Fitting a minibinder to a bacterial nucleotidyltransferase domain

The surface this binder covers is made mostly of two loops on a bacterial nucleotidyltransferase domain-containing protein. One is largely polar, with neighbouring serines and an aspartate. The other runs from the acidic end of a helix, through a leucine, a proline and a tyrosine, to a phenylalanine on a strand.

Target sequence: MIGLSQKELEILKEVFKKFDNIKEVILFGSRALGKHRPSSDIDLAIKGNVDINTLSKLKFTLEEDTNLPYFFDVVIYDNLDNLELKKHIDEFGKRIL

The starting design, a helical minibinder of 92 residues: SEEEKAYRKAYEKAKDKMSGEEFAAFMKEKFPEPMEEVEKEAEAIIKKKGLSKEEKLKGLRELRKKLRERGGKYLFHVYAQANPRVYEILVQ

A model of the two together, with the target as the first chain:
């Protein structure tokens, strides 16, 4: 329903495991709602002992070290000011780590 | 770069409205010469005789890296998503 194969999910999970300070990864956005297209971004919210440096390194790893032909939007859940986005993540987000 | 900004703007406008061959055709209509270059370079790698699947993957990764420096990653991603043989090699 999220438009990613089991193989693609395993590739993502192997990346997340390299970051022991990331405790949760939640997929949100169009893919979580089942309203995505194959070209849709992969929207991820991260939780844990994480900061902007963790976010930047994760995004770079996802986009440059994997072979996946997708762009990633990564946000730090606890840093979000947008209450509607937090509510969306809480209600419809799908935990993948 | 100004080229990267143009590619990004077109990609962001279309990514949630179209996909696959339709998306690739849209990007090629807007950026015919850059898209043709991506296609030709990727085809040269894929069709080269004697390459294993892993060697083709390495070639495609180098192409993506080269294109990133010129703002062409948006074009590469659209091309890869529209080309099942390329997609299969990338997601092996």
């Amino acid at each position: 329903m999220i438009g990613l194969s089991q193989k693609e999910l395993e590739i993502l999970k192997e990346v997340f495991k390299k970051f022991d300070n990331i405790k949760e990864v939640i997929l949100f956005g169009s893919r979580a709602l089942g309203k995505h297209r194959p070209s849709s971004d992969i929207d991820l919210a991260i939780k844990g002992n994480v900061d902007i440096n963790t976010l930047s390194k994760l995004k770079f790893t996802l986009e440059e070290d994997t072979n996946l032909p997708y762009f990633f939007d990564v946000v730090i859940y606890d840093n979000l000011d947008n209450l509607e986005l937090k509510k969306h993540i809480d209600e419809f987000g799908k935990r993948i780590l | 770069s100004e080229e990267e900004k143009a590619y990004r703007k077109a990609y962001e406008k279309a990514k949630d409205k179209m996909s696959g061959e339709e998306f690739a055709a849209f990007m090629k209509e807007k950026f015919p010469e850059p898209m043709e270059e991506v296609e030709k370079e990727a085809e040269a790698i894929i069709k080269k005789k004697g390459l294993s699947k892993e060697e083709k993957l390495k070639g495609l990764r180098e192409l993506r890296k080269k294109l990133r420096e010129r703002g062409g990653k948006y074009l590469f991603h659209v091309y890869a998503q529209a080309n099942p043989r390329v997609y299969e090699i990338l997601v092996q």

All structures and binding outcomes here are computed, and none has been measured. Each step makes one or more substitutions in the working design, the best so far, and is compared with it.

1. With Gln81→Val, the binder is predicted to grip the target far worse. Gln81, in helix 5, rests against target Ser39 and Pro69 and hydrogen-bonds to the Pro69 backbone, linking the two loops. The variant has no reliable modelled position on the target, perhaps because short, nonpolar valine cannot supply that link. Gln81 stays.

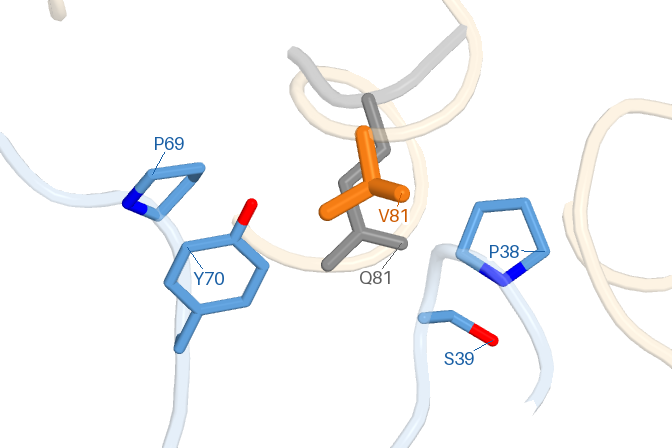
Gln81→Val, with the old side chain in gray, the new one in orange, and target Pro38, Ser39, Pro69 and Tyr70 in blue. Dashes in these pictures mark polar contacts in a single prediction; the text counts only contacts that most of the models share.

2. The Tyr11→Phe/Lys15→Phe/Tyr74→Phe/Gln81→Lys variant loses predicted affinity. In the working design, both tyrosines touch target Phe71, and the loop residue Lys15 forms a salt bridge with target Asp41. Phenylalanine cannot pair with an acid, but the bound structure is uncertain and no one substitution can be blamed. The set is dropped.

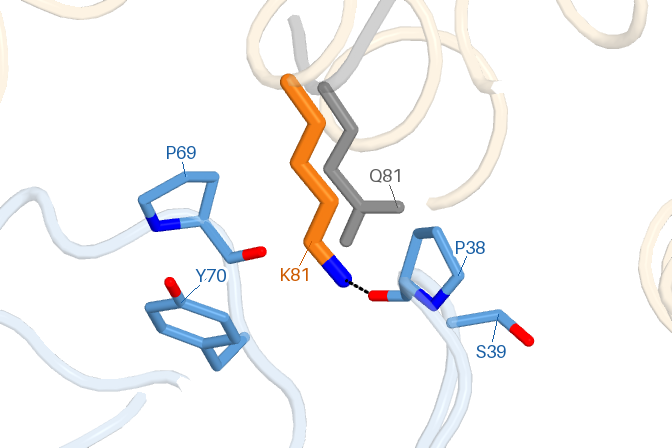
Gln81→Lys beside target Pro38, Ser39, Pro69 and Tyr70.

3. Per the model, His77→Trp probably lowers affinity for the target. His77, in helix 5, lies against target Pro69, Tyr70 and Phe71. The larger indole ring may crowd this spot, although there is no dependable pose to confirm it. The working design is unchanged.

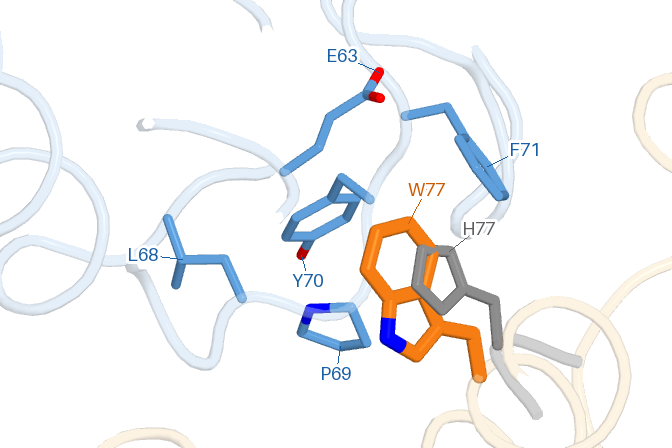
His77→Trp near target Glu63, Pro69, Tyr70 and Phe71.

4. With Phe23→Trp/Arg61→Pro/Tyr87→Ile/Leu90→Thr applied, binding is expected to fall sharply. Beforehand, Phe23 touches target Ser39, Arg61 and Leu90 meet target Asn67, and Tyr87 hydrogen-bonds to target Glu8 and Tyr70. The model cannot place the variant firmly. Lost hydrogen bonds or a proline disrupting helix 4 could each contribute, and nothing is kept.

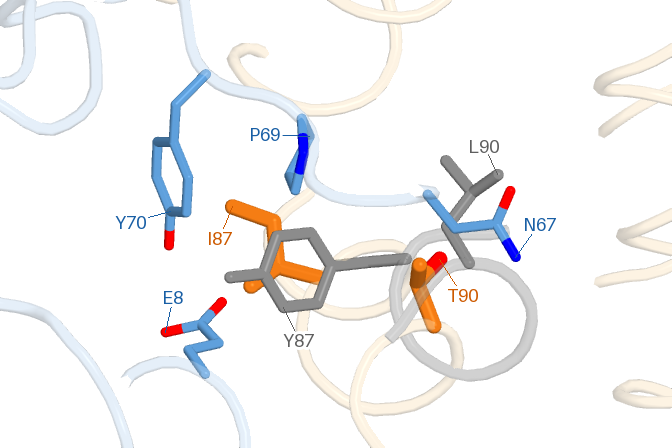
Tyr87→Ile/Leu90→Thr with target Glu8, Asn67, Pro69 and Tyr70.

5. His77→Leu: a worse binder in the prediction. Leucine might seem a natural partner for the rings of target Pro69, Tyr70 and Phe71, which histidine touches, yet no convincing complex emerges. Hydrophobicity alone is apparently not enough here, and leucine is discarded.

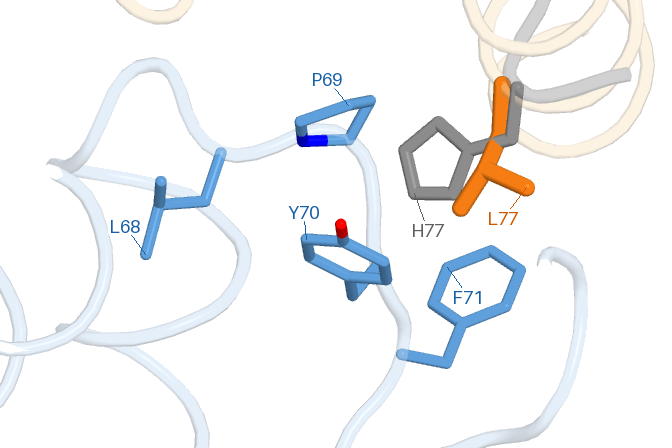
His77→Leu next to target Leu68, Pro69, Tyr70 and Phe71.

6. The model's output for His77→Asn is improved binding. Asparagine keeps the contacts with target Pro69 and Phe71 but gives up Tyr70. Elsewhere, binder Leu90 gains a backbone hydrogen bond to target Asn67, while binder Gln92 loses its own to target Lys7. A compact polar side chain may let the binder settle more comfortably. Asn77 is carried forward.

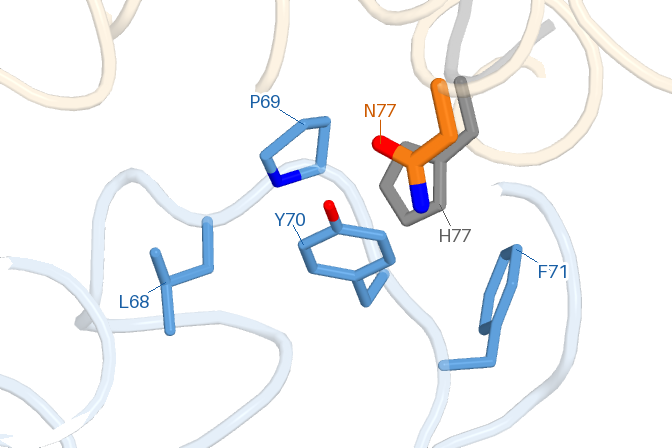
His77→Asn next to target Leu68, Pro69, Tyr70 and Phe71.

7. With Tyr87→Phe, the modelled binder grips the target worse. Tyr87, in helix 6, hydrogen-bonds to target Glu8 and Tyr70 and leans on Pro69 and Tyr70. Phenylalanine retains only the Pro69 contact. Losing the hydroxyl seems to cost more than a new hydrogen bond from binder Tyr11 to target Asp41 returns, so the working design stands.

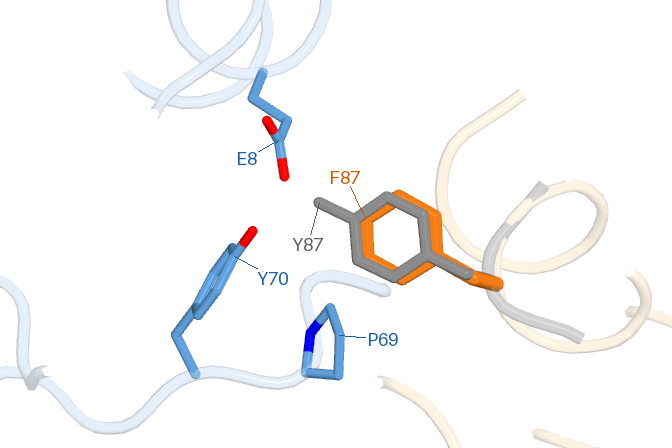
Tyr87→Phe with target Glu8, Pro69 and Tyr70.

8. The Lys17→Glu/Met18→His/Asn77→Phe/Val91→Gln variant suffers a large loss of computed affinity. Of the original loop residues, Lys17 grazes target Arg37, the Met18 backbone bonds to target Ser39, and Val91 touches target Glu8. The new contacts are unresolved. Replacing Asn77 with a bulky ring beside target Pro69 and Phe71 echoes step 3, but its effect is not isolated. All four are dropped.

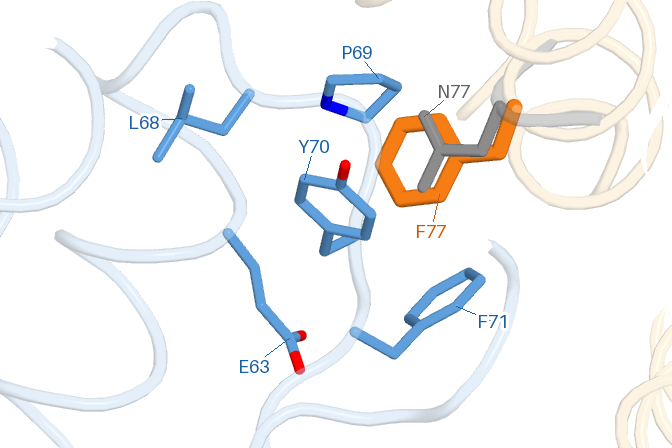
Asn77→Phe near target Glu63, Pro69, Tyr70 and Phe71.

9. According to the model, Lys73→Arg/Leu90→Phe probably boosts affinity. In helix 5, arginine preserves lysine's salt bridge to target Glu64 and its contact with Phe71, while shifting its packing from Glu63 to Glu64. In helix 6, leucine reaches only target Asn67, whereas phenylalanine spreads over Asn67, Leu68 and Pro69. Binder Val91 now meets that proline too. Broader coverage of the loop is a plausible cause, though the substitutions are not tested apart. Both are kept.

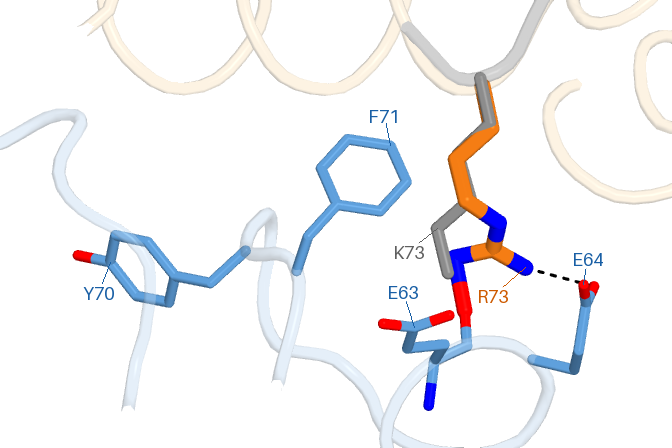
Lys73→Arg among target Glu63, Glu64, Tyr70 and Phe71.

10. With Arg61→Lys applied, predicted binding is enhanced. This helix 4 position keeps its hydrogen bond to the backbone of target Asp65 but lets go of Asn67, which gains a hydrogen bond with the backbone of binder Phe90. The slimmer lysine may leave room for that exchange while preserving the positive charge. Lys61 joins the working design.

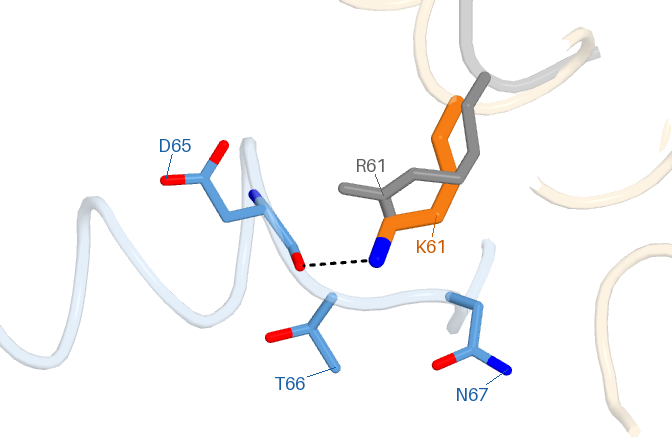
Arg61→Lys beside target Asp65, Thr66 and Asn67.

11. Gly20→Ala/Ile46→Val/Ala80→Val/Tyr87→Phe: a better binder, as computed. Ala20, in helix 2, adds a contact with target Pro38, and Val80, in helix 5, sits against target Pro69, which alanine only brushes. Binder position 46 has no lasting target contact either way. Phe87 stays on target Pro69 but loses the hydrogen bond to Glu8. Since that substitution hurts alone in step 7, either the added packing outweighs it or its cost has shrunk in the altered interface. All four go forward.

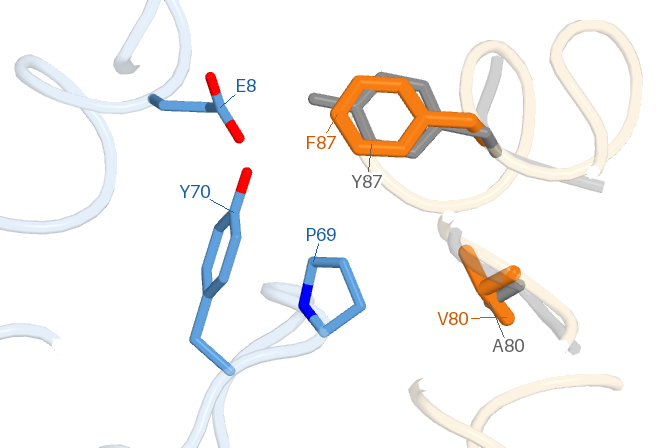
Tyr87→Phe/Ala80→Val with target Glu8, Pro69 and Tyr70.

12. With Phe90→Ile, the binder's predicted grip is much weaker. Isoleucine still touches target Asn67, but the backbone hydrogen bond to it disappears, as does the packing against Leu68 and Pro69. Binder Asn77 also comes off target Phe71, and binder Val91 off target Pro69. The broad ring appears to seat this region in a way that a branched aliphatic chain cannot, consistent with step 9. Phe90 stays.

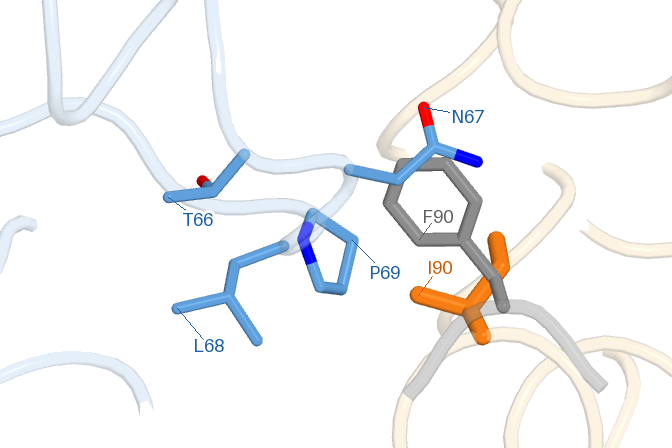
Phe90→Ile along target Thr66, Asn67, Leu68 and Pro69.

13. The Phe23→Gln variant loses affinity in the model. In helix 2, a ring resting on target Ser39 gives way to an amide that hydrogen-bonds to it. Binder Tyr11 gains a hydrogen bond to target Asp41, but binder Arg73 loses a salt bridge to target Glu63 and its packing against Glu64. New hydrogen bonds must compete with water and may not repay the lost contacts. Phe23 is retained.

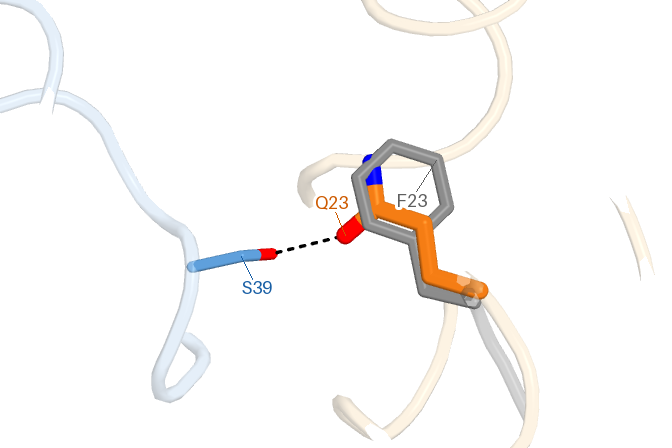
Phe23→Gln facing target Ser39.

14. Per the model, Lys15→Arg/Met18→Asp/Arg64→Phe/Asn77→Ile probably lowers affinity a great deal. In the working design, Lys15 pairs with target Asp41, the Met18 backbone bonds to target Arg37, and Asn77 meets target Pro69 and Phe71. Binder Arg64, in helix 4, hydrogen-bonds to the backbone of target Glu64, Thr66 and Leu68, which a phenyl ring cannot do. That is one possible cause, with no trustworthy structure to check it against. The set is rejected.

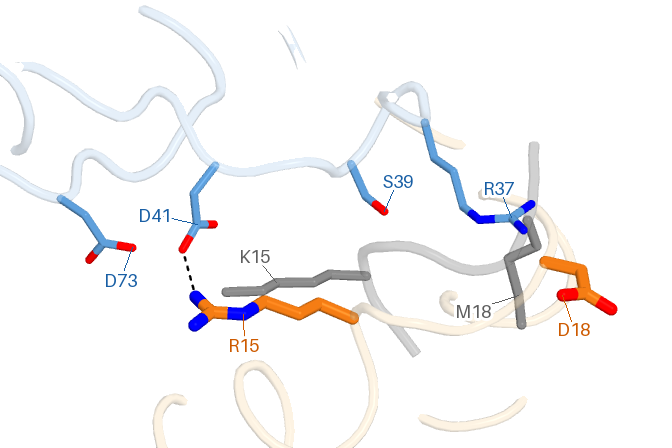
Lys15→Arg/Met18→Asp near target Arg37, Ser39, Asp41 and Asp73.

15. With Asp16→Glu/Ser19→Met/Tyr74→Trp/Gln81→Asn applied, binding is expected to be greatly reduced. Beforehand, Asp16 hydrogen-bonds to target Ser40, Ser19 skims target Arg37 and Pro38, and Tyr74 touches target Phe71. Binder Gln81 bonds to both target Ser39 and the Pro69 backbone, a span asparagine may be too short for. The model finds no clear binding mode, so the cause stays open, and none of these is kept.

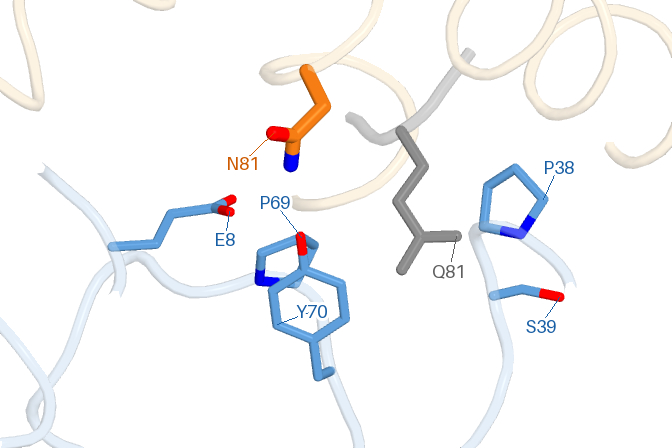
Gln81→Asn with target Glu8, Pro38, Ser39, Pro69 and Tyr70.

16. Ala20→Thr/Phe23→Ser/Arg64→Tyr/Phe90→Ile: a far worse binder, by prediction. These alter the residues covering target Pro38 and Ser39, remove the arginine that holds the target's backbone, and repeat the substitution from step 12. The variant's placement is uncertain, but Phe90→Ile is very costly alone, so little can be inferred about the others. The working design stands.

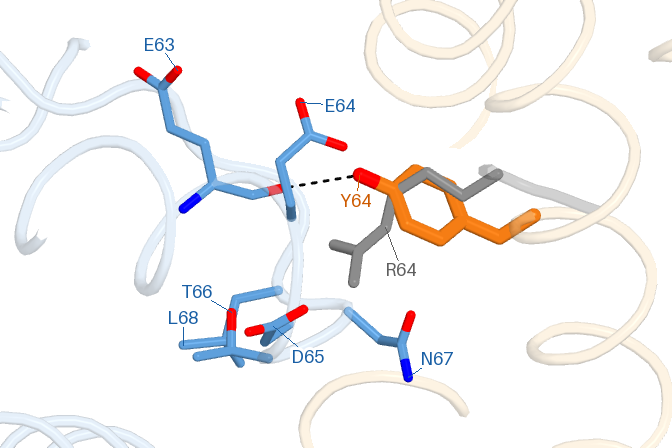
Binder Arg64→Tyr alongside target Glu63 through Leu68.

The best design is the one from step 11, predicted to bind far better than the start. It carries Gly20→Ala/Ile46→Val/Arg61→Lys/Lys73→Arg/His77→Asn/Ala80→Val/Tyr87→Phe/Leu90→Phe.

Final sequence: SEEEKAYRKAYEKAKDKMSAEEFAAFMKEKFPEPMEEVEKEAEAIVKKKGLSKEEKLKGLKELRKKLRERGGRYLFNVYVQANPRVFEIFVQ

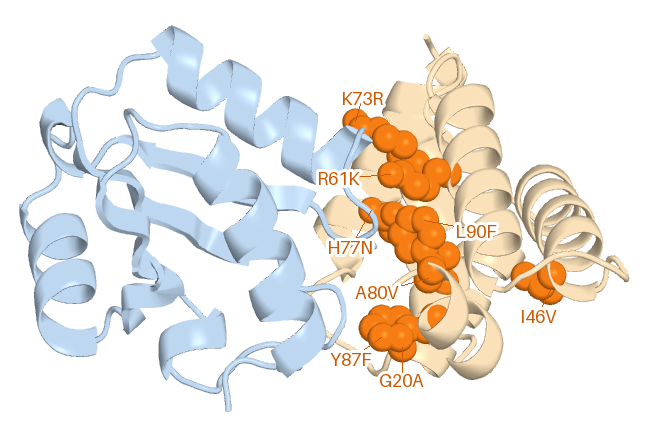
The final complex, with the target in pale blue, the binder in pale orange, and side chains that differ from the start as orange spheres.

The predictions favor a binder that surrounds target Pro69. The best-supported choices are an aromatic ring at binder position 90, a compact polar asparagine at 77, and a glutamine at 81 that reaches both target loops. Binder Val80 and Phe87 complete this cluster, though they are favored only as part of a group. Along the target's acidic stretch, the model prefers positive binder residues: Lys61 and Arg64 to bond with the backbone, and Arg73 to pair with target Glu63 and Glu64. At the polar loop, binder Phe23 covers target Ser39, with binder Ala20 on target Pro38 and binder Lys15 opposite target Asp41.

The predictions argue against tryptophan or leucine at binder position 77, valine at 81, isoleucine at 90, glutamine at 23, and removing the Tyr87 hydroxyl on its own. Replacing binder Arg64 with an aromatic residue also looks risky, although that evidence comes only from combined substitutions.